# Side-chain swaps in a minibinder against a Leptospira peptidase S24-like protein

The binder covers an exposed β-strand near the C-terminus of a peptidase S24-like protein from Leptospira, together with a neighboring helix and nearby loops. This surface offers backbone hydrogen bonds, hydrophobic side chains and several charged groups. All structures and changes in binding described here are computed, and none is measured.

Target sequence: MKNRGKINPKKIPKRKNLYITPIKAGFPSPADDYLEKELDIISLVIQNPNSTFFGRVKGDSMVEEGIKDQDIIVIDKSIKPQSGNTVVCALDGVIVVKTLKIKGKKIILESSNAKYEPIEIKKENEFEIWGTVTWTIHKVRNVRAR

Starting binder, 74 residues: GPFSIELFVLKNRQTGDFYIVLKITFYPEDDPGFNEENAIQLILVFPAKGTFEEVYELAEELAEETVEEIKKQQ

Modelled complex:
Amino acid sequence: MKNRGKINPKKIPKRKNLYITPIKAGFPSPADDYLEKELDIISLVIQNPNSTFFGRVKGDSMVEEGIKDQDIIVIDKSIKPQSGNTVVCALDGVIVVKTLKIKGKKIILESSNAKYEPIEIKKENEFEIWGTVTWTIHKVRNVRAR
Amino acid sequence: GPFSIELFVLKNRQTGDFYIVLKITFYPEDDPGFNEENAIQLILVFPAKGTFEEVYELAEELAEETVEEIKKQQ
Repeated sequence: MKNRGKINPKKIPKRKNLYITPIKAGFPSPADDYLEKELDIISLVIQNPNSTFFGRVKGDSMVEEGIKDQDIIVIDKSIKPQSGNTVVCALDGVIVVKTLKIKGKKIILESSNAKYEPIEIKKENEFEIWGTVTWTIHKVRNVRAR
Repeated sequence: GPFSIELFVLKNRQTGDFYIVLKITFYPEDDPGFNEENAIQLILVFPAKGTFEEVYELAEELAEETVEEIKKQQ
């Protein structure tokens, strides 16, 4: 939106790597046909609707992956997990969210927090990758005004 | 008339990019209960860089400014 001049420049962070650039802000028209396109967050994060699932995080069990209580994670089962991806997997009957690392033939599950030991997957483990976490959605707040 | 803003920070975990999303709902003037059935929605999407905390604070600033802008136009 060209007329961002109403935004107070003093409130914009001055850090070198932080900026605000609208992606086609202002939507081309408030016409009814644009309202019928269902422009919402679901449309932004879903590329493969038949393979995409949503999970709501409860508690702090996934905080080590930078995923906070009440966050929504978007899981796509159609994406082949790659080394470096965050995955949802079953490990010995427990559902975990971890960073996947593949080193040769070794499969290693890491926390985002370096304090915690990596877990190497061995033959005796029951292990299955359910899907790749593609997005994290964090609701900051809801403001209501009259 | 009445409106609401739902404010989100999205992270694309494959690229590391953040997006700030404002989902603005405008309600009919005679609907004091914020009933979405006849509401009109505008979605603004802003790419952002920084730590989660920096993006979070920027998101709150954007929402506050958007509230003030909408009130000026009413």

In the starting design, the binder's first strand pairs with the target strand from Thr136 to Ala145, and the loop that follows reaches target Thr134 and Glu65. The binder's second and third strands meet target Trp135 and the region around Asp40 and Ile41, while its helix lies against target His138 and Val140. Each trial applies its swaps to the best design so far and is compared with that design.

## Trial 1: E69D

E69D is predicted to leave binding about the same and is not kept. Neither glutamate nor the shorter aspartate makes a steady target contact from this position in the binder's helix. The pose shifts and binder Leu10 loses contact with target Leu44, at no evident cost.

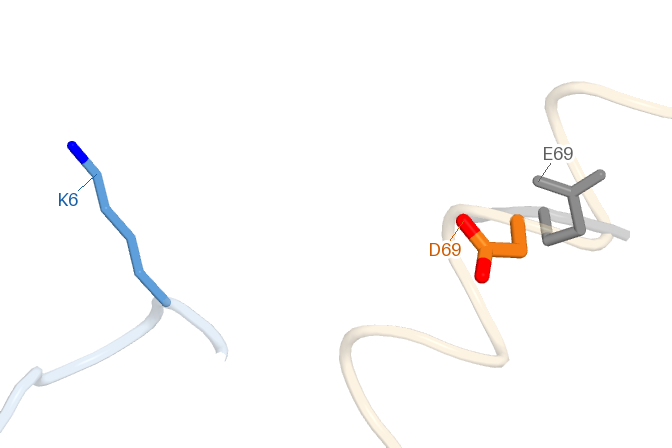
E69D near target Lys6, with the old side chain in gray, the new one in orange and the target in blue. Each close-up shows one of several predicted models, with close polar atoms joined by dashes; the discussion ignores those that don't recur across predictions.

## Trial 2: F3V and F34L

Together, F3V and F34L are computed to be unfavorable and are dropped. Binder Val3 keeps the backbone pairing with target Ala145 but loses the ring's packing. In a binder loop, Phe34 rests against target Arg144 and Arg146, whereas Leu34 only grazes Arg144. Reduced cover of the target's C-terminus may be the cause, though neither swap is isolated.

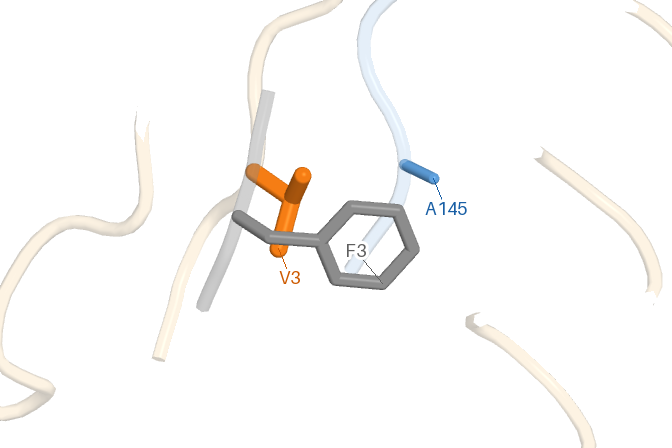
F3V beside target Ala145.

## Trial 3: Q14L and Y19L

Q14L with Y19L is predicted to strengthen binding, and both are carried forward. Each position keeps its partner: binder loop residue 14 lies against target Thr134, and second-strand residue 19 against target Trp135. The pose shifts, bringing binder Glu6 against target Asn142 and binder Arg13 against target Thr136. Leucine may suit the threonine methyl group and the tryptophan ring, but the contributions cannot be separated.

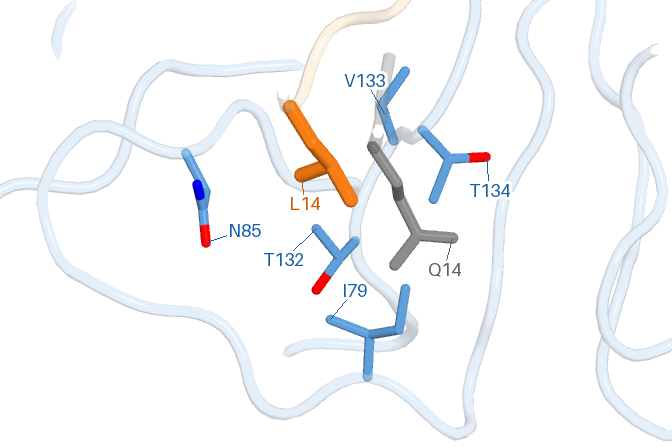
Q14L with target Ile79, Asn85 and Thr132 to Thr134.

## Trial 4: F3A and L10Y

The pair F3A and L10Y is computed to be roughly neutral and is not adopted. Binder Ala3 retains only the backbone bond to target Ala145. Tyr10 keeps leucine's contacts with target Trp135 and Ile137, reaches Leu44 and Val45, and hydrogen-bonds to the Ile41 backbone. A gain may offset a loss, or both changes may matter little.

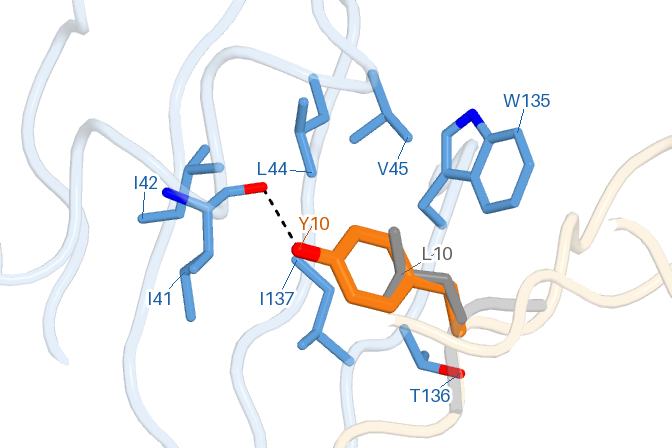
L10Y among target Ile41, Leu44, Val45, Trp135 and Ile137.

## Trial 5: F46Y

Predicted binding is essentially unchanged by F46Y, so phenylalanine stays. On the binder's third strand, Phe46 only brushes target Asn17, while Tyr46 settles against target Ile12. This loop contact lies away from the paired strands and appears to bring no net benefit.

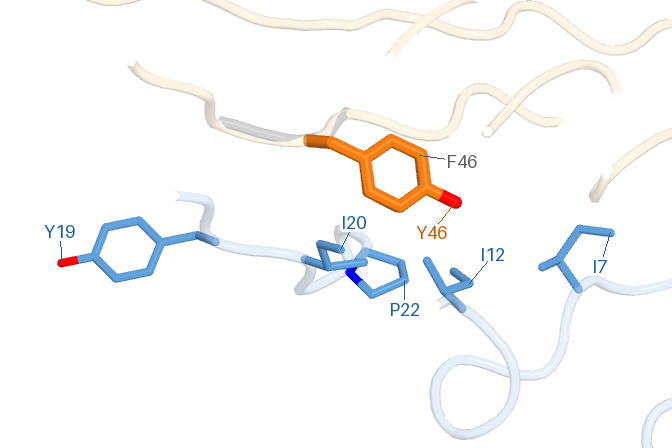
F46Y near target Ile7, Ile12 and Tyr19, with the old binder laid onto the new pose.

## Trial 6: L14S and I43Y

Combining L14S with I43Y is predicted to weaken binding, and neither is kept. Binder Ser14 scarcely reaches target Thr134. On the third strand, Tyr43 gains packing against target Ile23, Leu39 and Ile41 and a hydrogen bond to the Leu39 backbone, but loses isoleucine's backbone pairing with target Tyr19. Either loss could outweigh the added contacts.

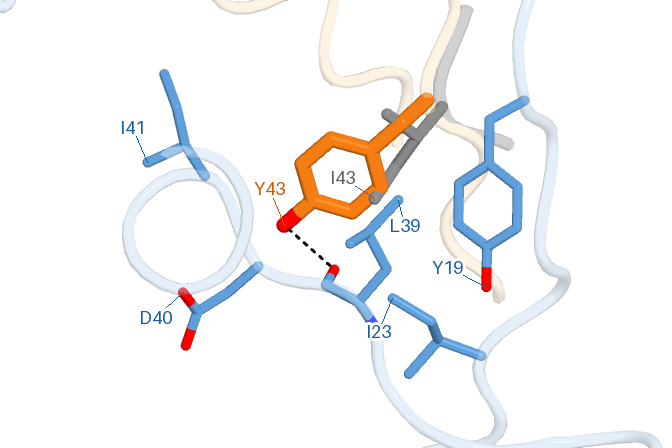
I43Y with target Tyr19, Ile23, Leu39, Asp40 and Ile41.

## Trial 7: L10M

L10M makes no clear difference to computed binding and is set aside. Binder Met10 lies against target Trp135 and Ile137 just as leucine does, suggesting that this hydrophobic patch accepts nonpolar side chains of more than one shape.

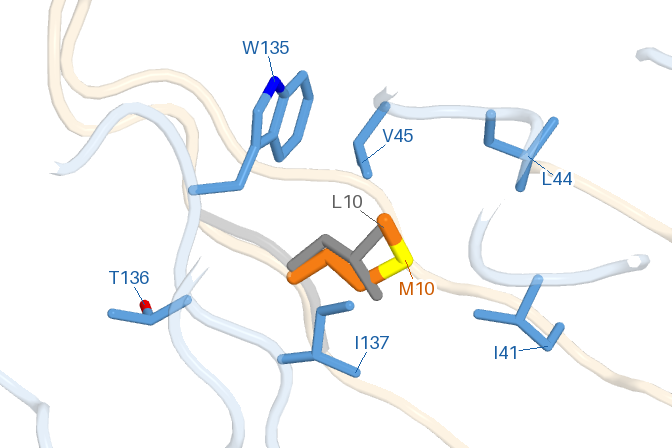
L10M among target Ile41, Leu44, Trp135 and Ile137.

## Trial 8: E6S

With E6S, binding is predicted to stay about level, and the swap is not retained. Binder Glu6 forms a salt bridge with target Lys139, which Ser6 trades for a hydrogen bond to Asn142. In the shifted pose, binder Lys23 gains a salt bridge with target Asp40, so the new polar contacts may compensate.

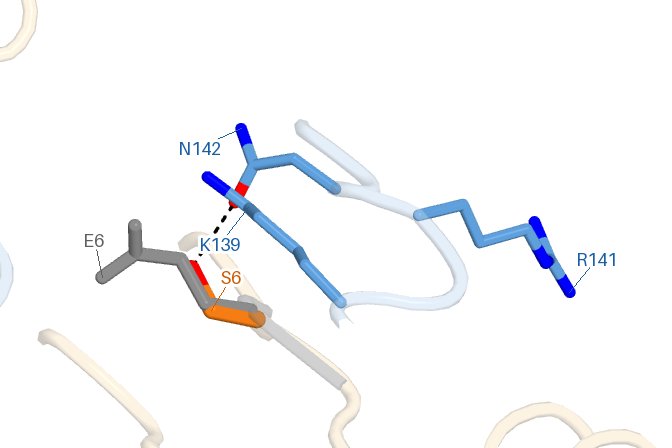
E6S beside target Lys139, Arg141 and Asn142.

## Trial 9: L14E and E57K

L14E plus E57K is computed to be unfavorable, and the best design so far stands. Binder Glu14 only skims target Gln47 and Thr134, giving up leucine's packing. Helix position 57 has no steady target contact with either charge. The contacts point toward position 14, although the charge reversal could act indirectly.

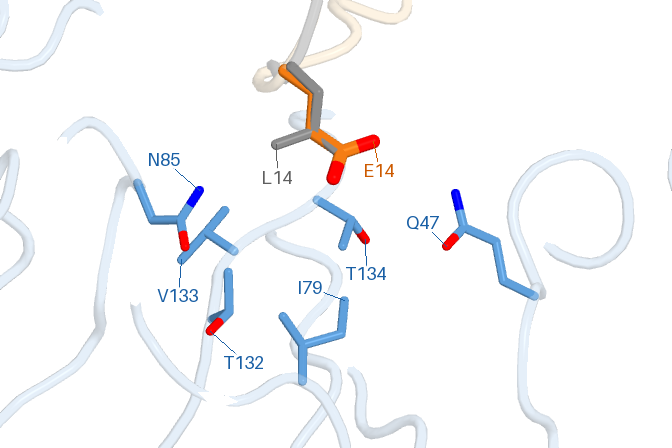
L14E near target Gln47, Ile79 and Thr134.

## Trial 10: E6D and Q41Y

E6D plus Q41Y is computed to be favorable, and both swaps join the best design so far. Binder Asp6 keeps the salt bridge with target Lys139 and adds a hydrogen bond to Asn142, combining what glutamate and serine each offer. Binder position 41 makes no steady contact before or after. The shorter acid is a plausible explanation, but Tyr41 could contribute through the fold or the shifted pose.

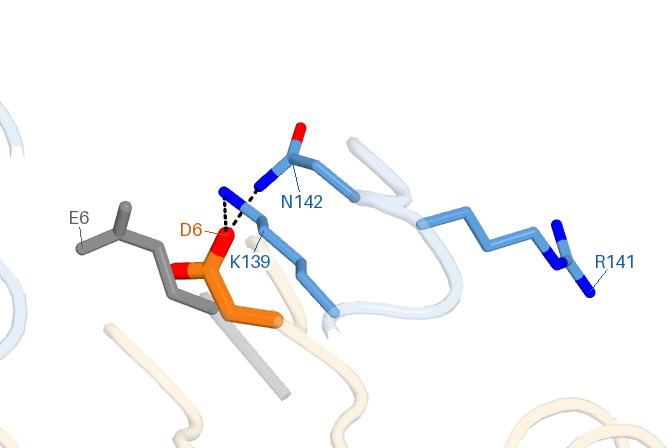
E6D beside target Lys139, Arg141 and Asn142.

## Trial 11: F3Y and L7Y

The swaps F3Y and L7Y are predicted to weaken binding and are discarded. Binder Tyr3 reproduces phenylalanine's contacts with target Ala145, and Tyr7 keeps its backbone pairing while extending its packing from target Val140 to Arg141. These local contacts do not explain the result. The shifted pose may, since binder Val9, Arg13 and Phe26 lose packing against target Val140, Thr136 and Ile7, respectively.

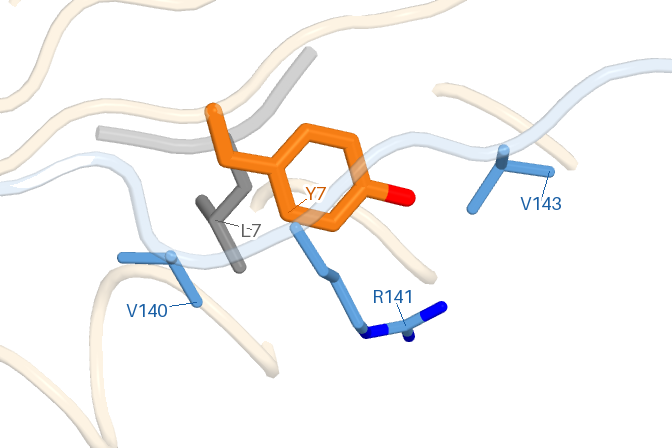
L7Y with target Val140, Arg141 and Val143.

## Trial 12: Q73L

Q73L is computed to be about neutral and is not carried forward. Near the end of the binder's helix, Gln73 touches target Asn8 and hydrogen-bonds to its backbone, whereas Leu73 has no steady partner. That bond may be worth little, or a new salt bridge between binder Glu60 and target Arg141 may replace it.

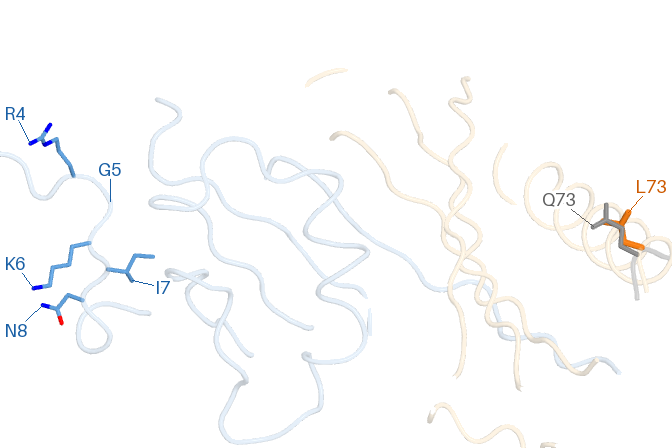
Q73L near target Arg4 to Asn8.

## Trial 13: L14R and Y56E

Binding is predicted to weaken with L14R and Y56E, so both are dropped. Binder Arg14 leaves target Thr134 for Ile79. In the binder's helix, Tyr56 covers target His138 and Val140, while Glu56 instead forms a salt bridge with Lys68 and a hydrogen bond to His138. Polar bonds compete with water and may not repay the packing lost at either site.

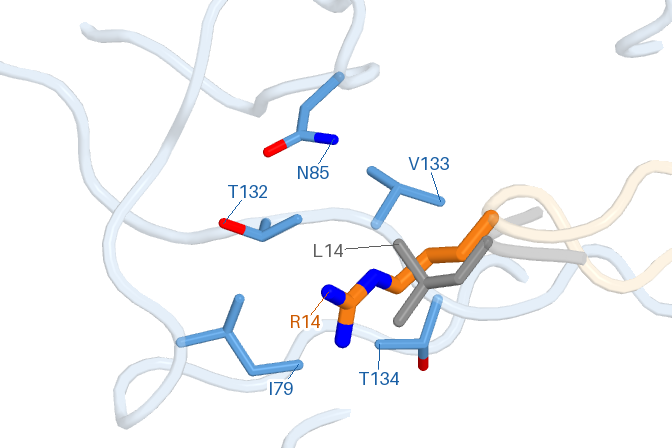
L14R with target Ile79, Asn85 and Thr134.

## Trial 14: L42Q

L42Q is predicted to strengthen binding and is kept. On the binder's third strand, Leu42 makes only glancing contact with target Ile7 and Ile12, and Gln42 makes equally light contact with target Tyr19. The improvement belongs to this single swap, but the contacts do not account for it.

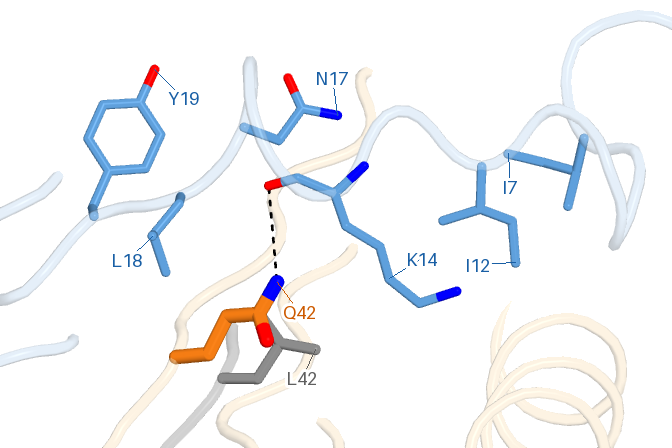
L42Q near target Ile7, Ile12 and Tyr19.

## Trial 15: D6W

D6W leaves predicted binding much as it is, and aspartate stays. Binder Trp6 gives up the salt bridge with target Lys139 and the hydrogen bond to Asn142, lying across those residues and Arg141 instead. Packing a broad ring along their side chains may substitute for the polar bonds.

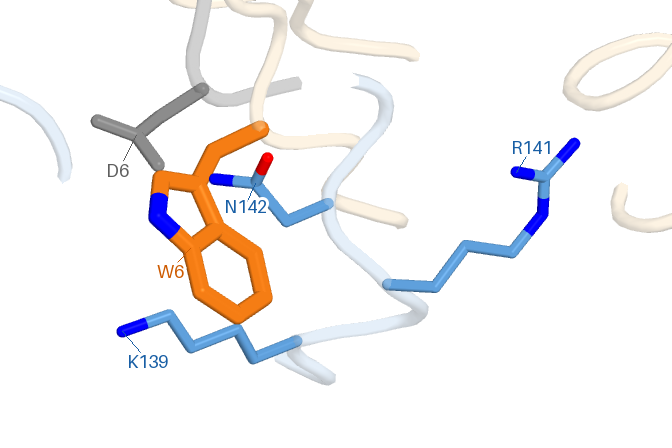
D6W beside target Lys139, Arg141 and Asn142.

## Trial 16: I5M and V45Y

The computed effect of I5M with V45Y is negligible, and neither is adopted. Binder Met5 preserves the pairing with target Val143 and adds a backbone hydrogen bond to Asn142. Binder Tyr45 rests on target Leu44, which valine hardly reaches. The added contacts bring no evident gain, perhaps because binder Glu60 also parts from target Val140.

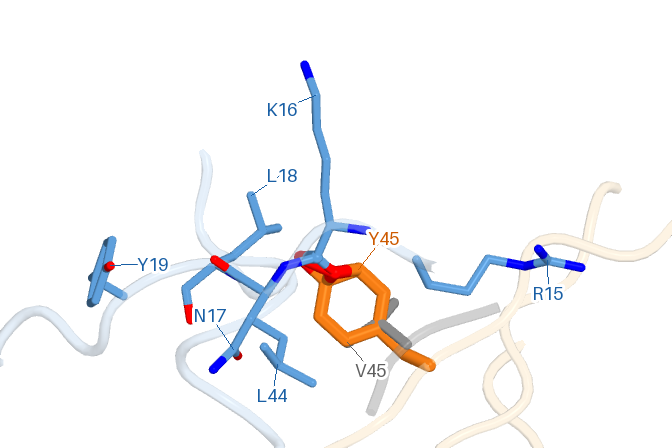
V45Y with target Arg15 to Tyr19 and Leu44.

## Trial 17: F8Q and R13S

F8Q and R13S together are computed to be unfavorable and are rejected. Binder Phe8 fits against target Ile41 and Lys139, where Gln8 makes only faint contact. Binder Ser13 keeps the backbone bond to target Thr134 but loses arginine's bonds to Glu65 and Thr86 and its packing against Trp135 and Thr136. Both swaps thin the interface, and either could be responsible.

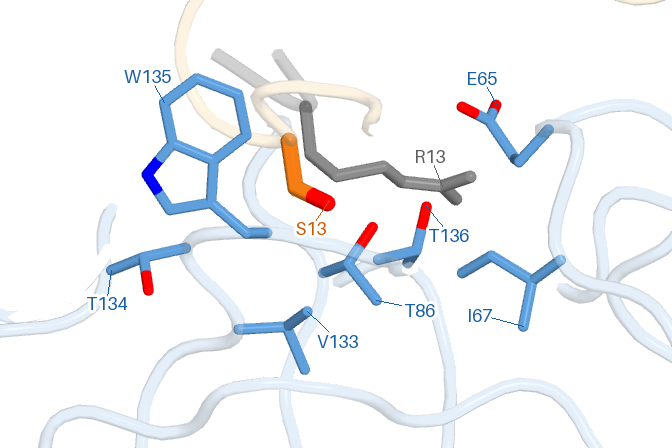
R13S with target Glu65, Thr86 and Val133 to Thr136.

## Trial 18: R13Q and E61K

Little change in binding is predicted for R13Q with E61K, and the pair is not kept. Binder Gln13 loses the bonds to target Glu65 and Thr86, yet still lies along Val133 to Thr136 and hydrogen-bonds to Thr136. Binder helix position 61 has no steady contact in either form. Reach along the target strand may therefore matter more than charge at position 13.

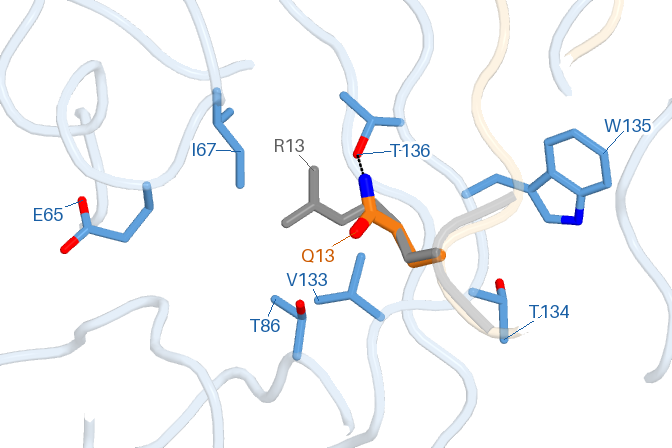
R13Q with target Glu65, Thr86 and Val133 to Thr136.

## Trial 19: R13Q and Q42L

Paired with Q42L, R13Q is predicted to weaken binding, and both are dropped. Binder Gln13 makes contacts similar to those in trial 18, Leu42 has no steady partner, and binder Lys23 loses its salt bridge with target Asp40. Because trial 14 isolates a preference for glutamine at position 42, the return to leucine is the likelier cause.

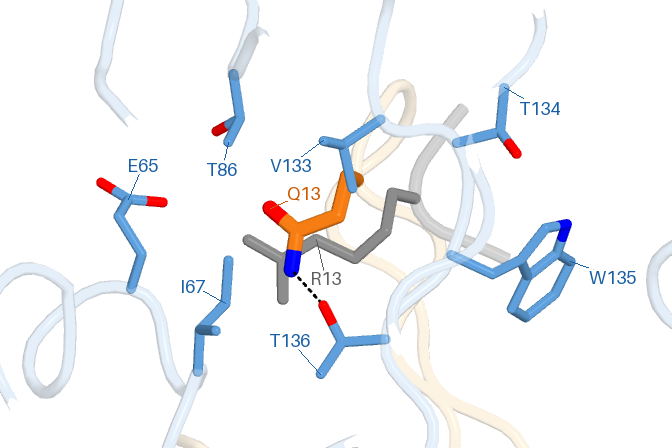
R13Q with target Glu65, Ile67 and Val133 to Thr136.

## The final design

The best design overall comes from trial 14 and carries E6D, Q14L, Y19L, Q41Y and L42Q. Its predicted binding is far better than that of the starting design, and its interface is modelled with confidence.

Final binder: GPFSIDLFVLKNRLTGDFLIVLKITFYPEDDPGFNEENAIYQILVFPAKGTFEEVYELAEELAEETVEEIKKQQ

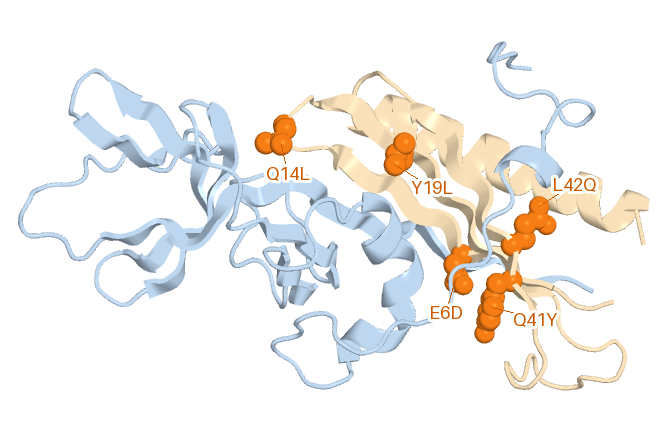
The final complex, with the target in pale blue, the binder in pale orange and side chains that differ from the start as orange spheres.

## What this target wants from a binder

The predictions favor a binder that extends the target's sheet, with backbone bonds from binder positions 3, 5, 7, 9, 11 and 13 to the stretch from Thr134 to Ala145. Nonpolar side chains flank this pairing. Binder Phe8 meets target Ile41, binder Leu10 and Leu19 meet target Trp135, and binder Leu14 covers target Thr134. The binder's aromatic Tyr56 covers target His138 and Val140, and its Phe34 lies against target Arg144 and Arg146.

Among the binder's polar positions, 13 favors a long side chain that can hydrogen-bond, such as arginine or glutamine. Aspartate suits position 6, opposite target Lys139 and Asn142, although tryptophan does about as well. Glutamine is preferred to leucine at 42 for reasons the contacts leave open, and Tyr41 is supported only alongside Asp6.

The predictions disfavor designs with small or charged residues at binder position 14, serine at 13, tyrosine at 7 or 43, or no ring at 8, 34 or 56. Each of these cautions rests on paired swaps, so none is established alone. Larger side chains at 10, 45 and 46 add contacts without a clear predicted benefit, which argues for preserving the strand pairing and the packing beside it before adding bulk.